User: The target is the energy transducer TonB from Xanthomonas, possibly a single domain: MDVLPIEMAEYRKVSQPNYLREARDAGEQGIVIVRVLVDELGYPKGLKVMRSTAGQLLTAEALRAISTWQFKPAMRNGNAVKGALLVPIYFFLDGMPPSLKQWRSMGGSQRPDA

The starting nanobody is: QVQLQESGGGLVQAGGSLRLSCAASGSIISEYSMGWYRQAPGKQRELVAHSLQYGRTYYADSVKGRFTISRDNAKNTVYLQMNSLKPEDTAVYYCNADGFVDSDGVGDYWGQGTQVTVSS

The two are predicted to dock like this:
Amino acid sequence: MDVLPIEMAEYRKVSQPNYLREARDAGEQGIVIVRVLVDELGYPKGLKVMRSTAGQLLTAEALRAISTWQFKPAMRNGNAVKGALLVPIYFFLDGMPPSLKQWRSMGGSQRPDA
Amino acid sequence: QVQLQESGGGLVQAGGSLRLSCAASGSIISEYSMGWYRQAPGKQRELVAHSLQYGRTYYADSVKGRFTISRDNAKNTVYLQMNSLKPEDTAVYYCNADGFVDSDGVGDYWGQGTQVTVSS
């Protein structure tokens, strides 16, 4: 039975992306979808931006933050194997953010647009 | 395609040092996570050290404090400095590059290996 790599939620909380002041002052916000290659030990060996509705500063910060995380590796018949997953990073300014449903339909839980 | 060529292996007495080199061609190493693995006869290949794409490094517990992985982007080369060598470090050492190669492609490249033998 094959199991895809899994994000370990504690890393998102303790090593979360910083909403850089320069980005906040420039009004940057949005979603960054990063494809992460996870090795058999759970290390993120490759990162690629599949979609970003955020600015350049926030996109770079998403990559930096994810690079500090560890993941549960993919499994094939009980053996750890390399695999990839999509990791969404959300940046919202003050005020009423779009609903989580809106952000998910924009690419949060789905693959980026072709 | 990325090609990797290891060098610098050899025979060394316990307590000695060696520096392994891994020259890359076909792409630049800054696009990849680079690593060193080793395999002793009759054993499975194991991670020794890796240098992730964004500069983070990790080491196996058995080599921590004795081995150092480093990069020279100008020479497109990765190094493994091995100090305080022990007979149990005897193995073939392999260089590895992991990463994405295009929109959906995944690269997983290996060199042919270089033998390190540590005599007691």
């Amino acid at each position: 039975m094959d199991v895809l790599p899994i994000e370990m939620a504690e890393y998102r909380k303790v090593s979360q992306p910083n909403y850089l002041r320069e980005a906040r002052d420039a009004g940057e916000q949005g979603i960054v979808i990063v494809r992460v290659l996870v090795d058999e030990l759970g290390y993120p060996k490759g990162l690629k931006v599949m979609r970003s509705t955020a600015g350049q500063l926030l996109t770079a910060e998403a990559l930096r933050a994810i690079s500090t995380w560890q993941f549960k590796p993919a499994m094939r018949n009980g053996n750890a194997v390399k695999g990839a997953l999509l990791v969404p990073i959300y940046f919202f300014l003050d005020g009423m953010p779009p609903s989580l449903k809106q952000w998910r339909s924009m690419g949060g839980s789905q693959r980026p647009d072709a | 395609q990325v090609q990797l060529q290891e060098s610098g292996g050899g025979l060394v007495q316990a307590g000695g040092s060696l520096r392994l080199s891994c020259a890359a061609s076909g792409s630049i190493i800054s696009e990849y996570s680079m690593g060193w693995y080793r395999q002793a006869p009759g054993k499975q290949r194991e991670l020794v050290a890796h240098s992730l794409q964004y500069g983070r490094t990790y080491y196996a517990d058995s080599v921590k404090g004795r081995f150092t992985i480093s990069r020279d982007n100008a020479k497109n080369t990765v190094y493994l400095q091995m100090n305080s060598l022990k007979p149990e470090d005897t193995a073939v050492y392999y260089c590895n590059a992991d990463g994405f190669v295009d929109s959906d492609g995944v690269g997983d490249y290996w060199g042919q290996g270089t033998q390190v033998t540590v005599s007691s």

How does it sit?

Advisor: It lies along TonB's K45–K48 strand, numbering each chain sequentially rather than by an antibody scheme. Binder S33, H50, L52 and D98 surround target K45, while F100 in CDR3 covers that strand and the neighbouring R35–L37. CDR2 reaches a target helix. All structures and binding effects here are a prediction model's presumably sensible guesses, not measurements.

User: What happens in the first trial, G to R at position 99?

Advisor: The predicted effect is negative. This CDR3 glycine only grazes target L37 and K45, and arginine leaves no reliable pose. A long, positive side chain may fit poorly beside that lysine.

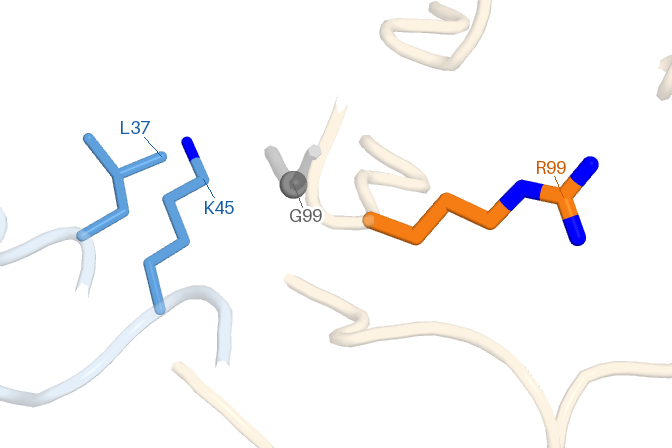
G to R at position 99, with the old residue gray, the new orange, and target L37 and K45 blue. Throughout, dashed lines are the polar contacts of just the one model drawn; a bond that most other predictions lack is treated as absent in the text.

User: And S to W at position 33, H to N at 50, and G to E at 99?

Advisor: The combination underperforms in silico. Binder S33 and H50 both hydrogen-bond to target K45 in the parent, the best design so far. The variant's placement is uncertain, and no single replacement can be blamed.

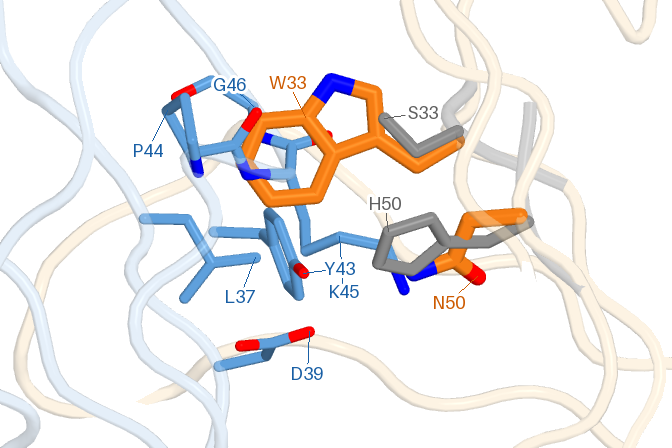
S to W at 33 and H to N at 50, overlaid on the parent's pose near target Y43 and K45.

User: What about F to Y at position 100?

Advisor: It is predicted to be harmful. Phenylalanine rests against target R35–L37 and G46–K48, whereas tyrosine yields no dependable pose. Its added hydroxyl may be buried without a partner.

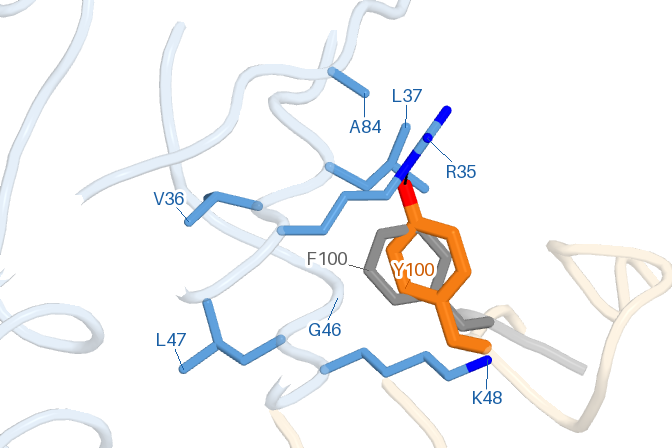
F to Y at 100, beside target R35–L37 and G46–K48.

User: F to R at position 100, with S to N at 103?

Advisor: The pair is predicted to be deleterious, and docking becomes uncertain. Binder S103 only brushes target K48, so losing the broadly packed ring at 100 seems the likelier cause.

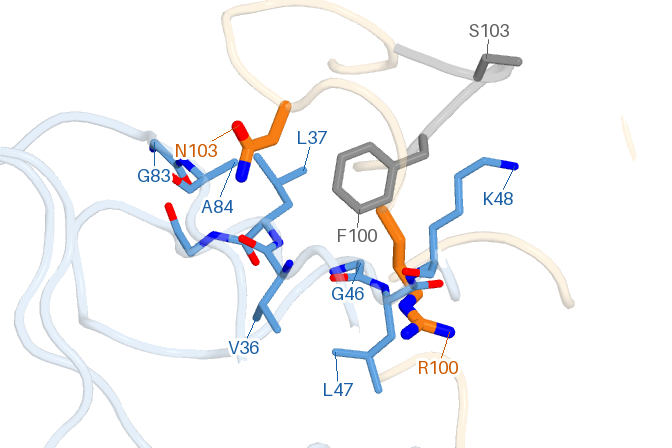
F to R at 100 and S to N at 103, overlaid on the parent's pose near target L37 and K48.

User: Q to F at position 53, G to V at 99, and S to M at 103?

Advisor: In silico, this underperforms the parent. Phenylalanine's side chain cannot reproduce the hydrogen bond from binder Q53 to target L47's backbone, though three replacements and an unresolved pose leave the cause open.

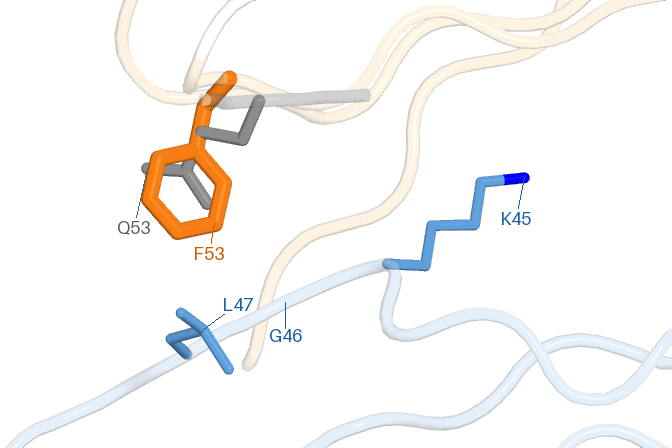
Q to F at 53, near target K45–L47.

User: S to N at position 33?

Advisor: Its predicted effect is negative. Serine hydrogen-bonds to the backbone of target K45. Asparagine is also polar but gives no convincing pose, perhaps because it is too long.

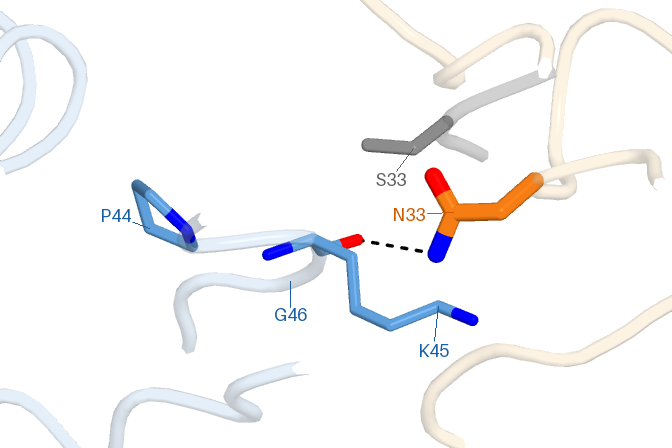
S to N at 33, beside target P44–G46.

User: D to L at position 102?

Advisor: This is predicted to be harmful. The aspartate hardly meets target K48, so direct contacts do not explain why the pose becomes doubtful.

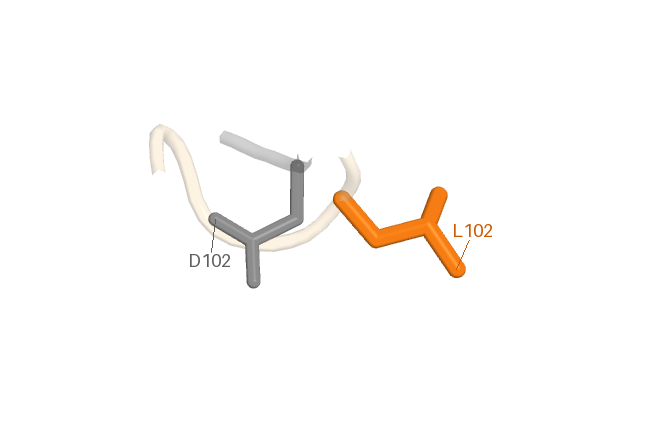
D to L at 102, with no target residue near enough to draw.

User: G to W at position 99?

Advisor: Tryptophan underperforms in silico and cannot be placed reliably. As with arginine, space near target L37 and K45 may be short, or the loop may need glycine's flexibility.

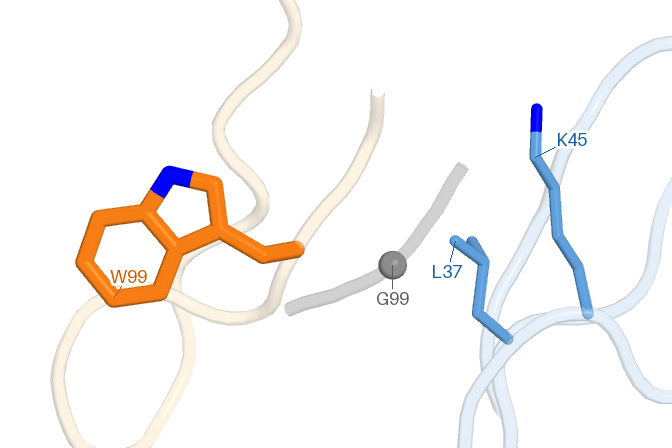
G to W at 99, near target L37 and K45.

User: H to Q at position 50, Y to Q at 54, and S to Y at 103?

Advisor: Together they are predicted to be deleterious. Binder H50 leans on target Y43 and K45, and Y54 on target L47 and L63. Removing both rings may explain the lack of a clear pose.

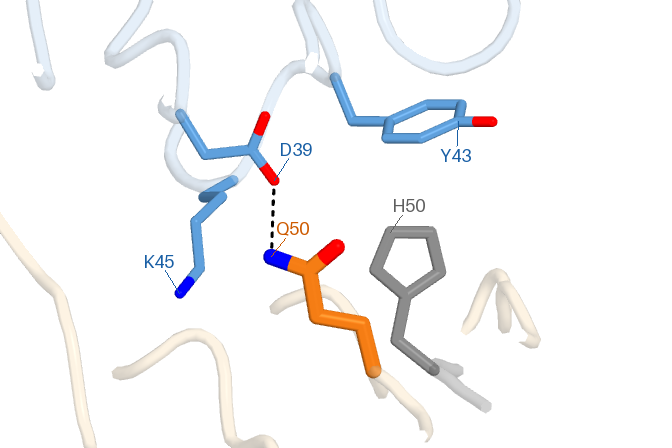
H to Q at 50, near target D39, Y43 and K45.

User: S to R at position 33?

Advisor: The predicted effect is negative, with no trustworthy pose. Arginine puts bulk and like charge where serine bonds to target K45. Every replacement tried here is larger, suggesting limited room.

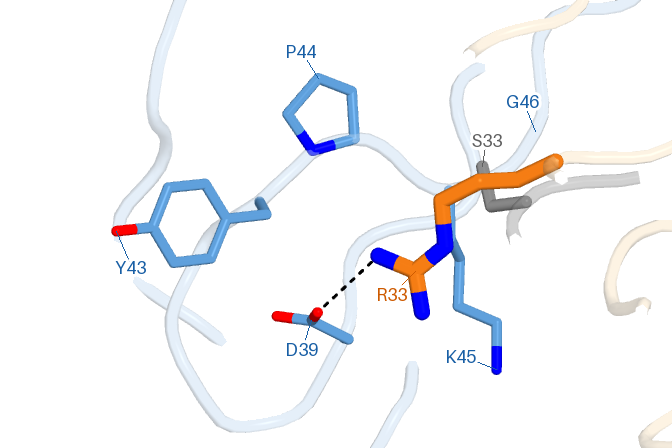
S to R at 33, near target D39 and Y43–G46.

User: S to G at position 103?

Advisor: This outperforms the parent in silico and is carried forward. Where serine only skims target K48, glycine makes a backbone hydrogen bond to it. Its conformational freedom plausibly lets CDR3 settle closer.

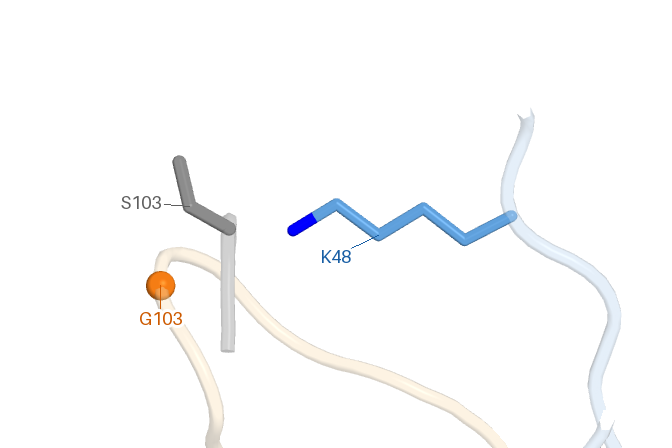
S to G at 103, beside target K48.

User: R to F at position 56, D to N at 98, and D to S at 108?

Advisor: The predicted effect is strongly negative. In the new parent, R56 hydrogen-bonds to target T68's backbone, and both aspartates form salt bridges with target K82. The variant has no credible pose, possibly because it gives up all these polar anchors at once.

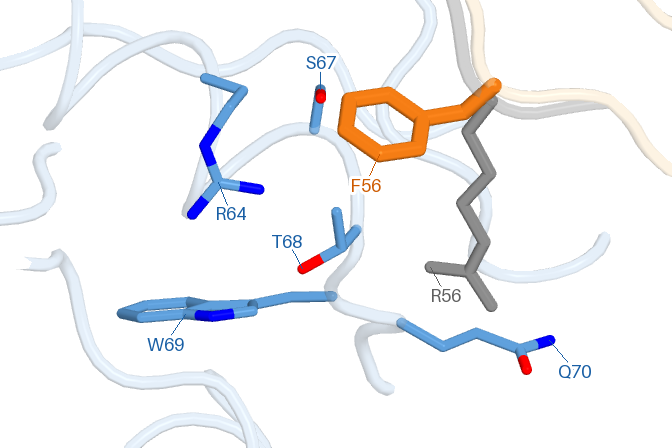
R to F at 56, overlaid on the parent's pose near target S67 and T68.

User: L to F at position 52?

Advisor: It is predicted to be harmful. Leucine nestles against target P44 and K45, while phenylalanine leaves the placement uncertain. The ring may be too bulky there.

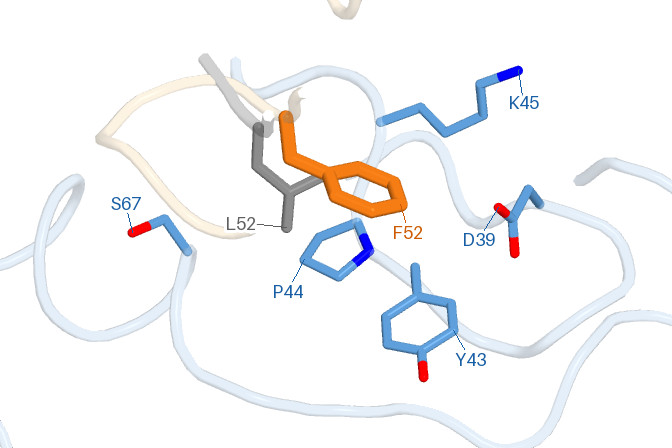
L to F at 52, near target P44, K45 and S67.

User: Y to F at position 54, with Y to A at 58?

Advisor: This trial is predicted to be neutral, so the parent stays. Binder F54 keeps target L47 and L63 but loses S67, and A58 scarcely reaches target Y43. Binder R56 gains a hydrogen bond to target S67's backbone, which may compensate.

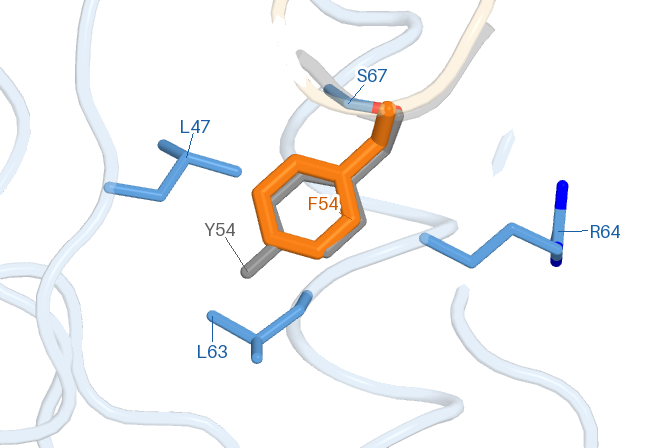
Y to F at 54, near target L47, L63 and S67.

User: L to I at position 52, with Y to N at 58?

Advisor: The pair outperforms the parent by far in silico, and both are kept. Packing at 52 shifts from target P44 and K45 to S67, while N58 only grazes target Y43. Binder H50 and Q53 regain hydrogen bonds to target K45 and the L47 backbone, respectively, although binder D98 nears the like-charged target D39. CDR2 may be seating better, but neither replacement can take sole credit.

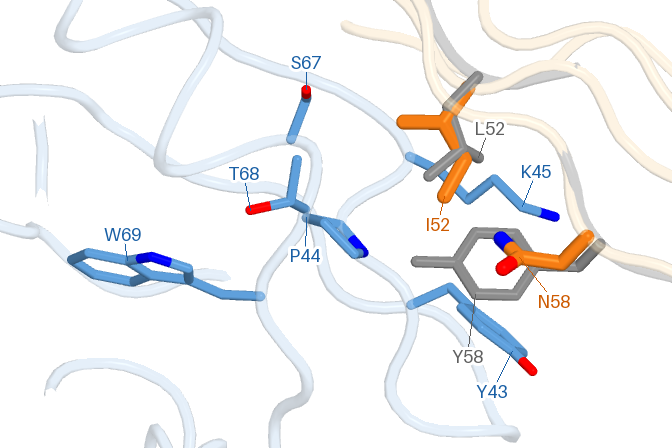
L to I at 52 and Y to N at 58, near target Y43–K45 and S67.

User: R to Q at position 56, D to Q at 98, and F to W at 100?

Advisor: The set is predicted to be beneficial and joins the parent. W100 preserves the ring's packing and adds hydrogen bonds to the backbone of target R35 and G46. Q56 rests on target S67 and T68, where arginine made little contact. Q98 stays against target K45, giving up salt bridges to K45 and K82 but ending the repulsion with D39. Binder D104 also loses a backbone hydrogen bond to target R35, so the gain presumably reflects the overall trade.

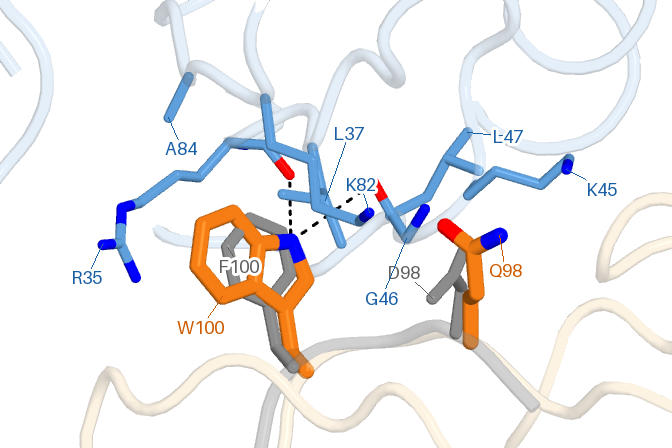
F to W at 100 and D to Q at 98, near target R35, K45, G46 and K82.

User: H to K at position 50, with V to L at 106?

Advisor: This is predicted to be very harmful, and no reliable pose emerges. Lysine may repel target K45, which histidine lies against, or leucine may crowd target L37, where valine fits.

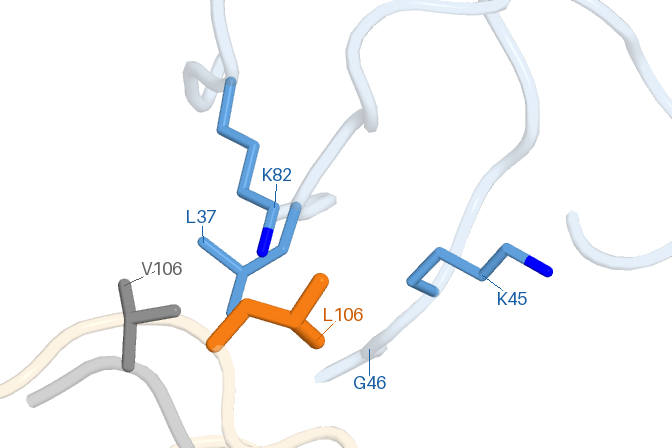
V to L at 106, near target L37 and K82.

User: N to E at position 58, with W to D at 100?

Advisor: The variant underperforms badly in silico, without a settled pose. Binder N58 touches only target Y43, whereas W100 spans two strands, so exchanging that ring for a small, charged group is probably the greater cost.

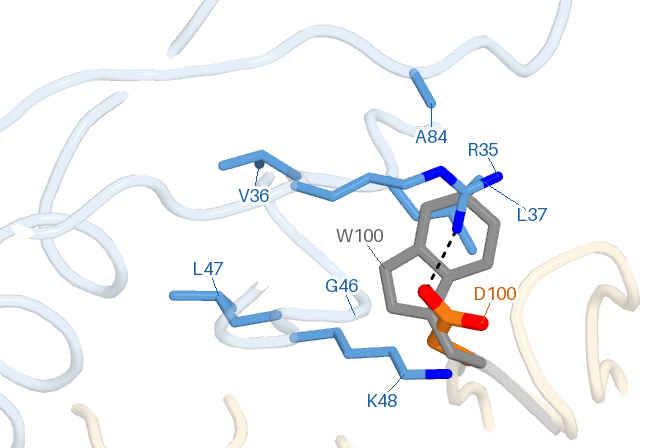
W to D at 100, beside target R35–L37 and G46–K48.

User: Q to V at position 53, Y to W at 54, and G to P at 103?

Advisor: They are predicted to be highly deleterious together, leaving the docking unresolved. Valine lacks glutamine's amide for bonding to target L47, tryptophan may crowd target L47 and L63, and proline may distort the backbone that bonds to target K48. Any could contribute.

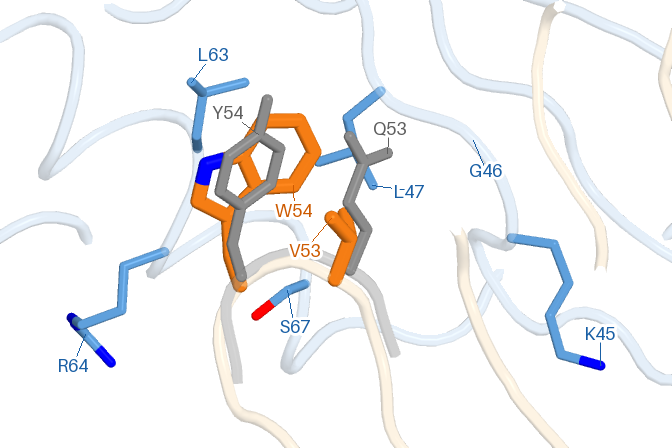
Y to W at 54 and Q to V at 53, overlaid on the parent's pose near target L47 and L63.

User: Which design is best overall?

Advisor: The one carrying I52, Q56, N58, Q98, W100 and G103, which far outperforms the start in silico and has a confidently predicted interface: QVQLQESGGGLVQAGGSLRLSCAASGSIISEYSMGWYRQAPGKQRELVAHSIQYGQTNYADSVKGRFTISRDNAKNTVYLQMNSLKPEDTAVYYCNAQGWVDGDGVGDYWGQGTQVTVSS

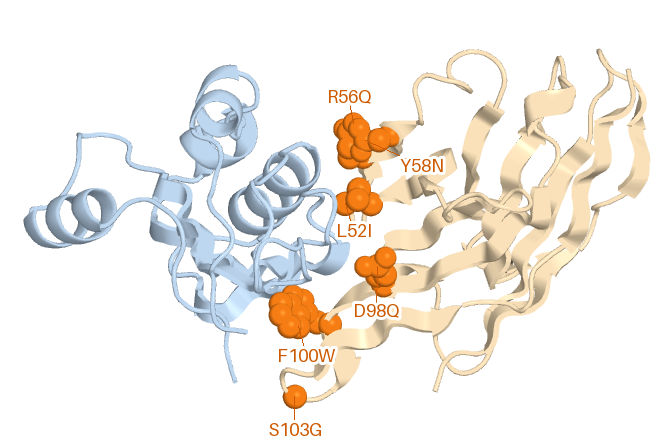
The final complex, with TonB pale blue, the nanobody pale orange, and changed side chains as orange spheres.

User: What does this target want from a binder?

Advisor: The predictions favor a large aromatic at binder position 100, lying across TonB's strands. Tryptophan also bonds to their backbone, though its contribution is never isolated. Around target K45, they favor a small, polar S33, with H50, an aliphatic I52 and Q98, plus a hydrogen bond from framework Y37.

In CDR2, Q53 supplies a bond to the target backbone, a ring at 54 covers target L47 and L63, and neutral amides suit 56 and 58. In CDR3, glycine is favored at 99 and 103, and V106 meets target L37. Acidic D104 pairs with target R35 and K48, and D108 with target K82.

The predictions argue against enlarging 33 or 99, phenylalanine at 52, leucine at 102, and tyrosine at 100. Combined trials also caution against a charge at 100, lysine at 50, proline at 103, or removing both acids near target K82.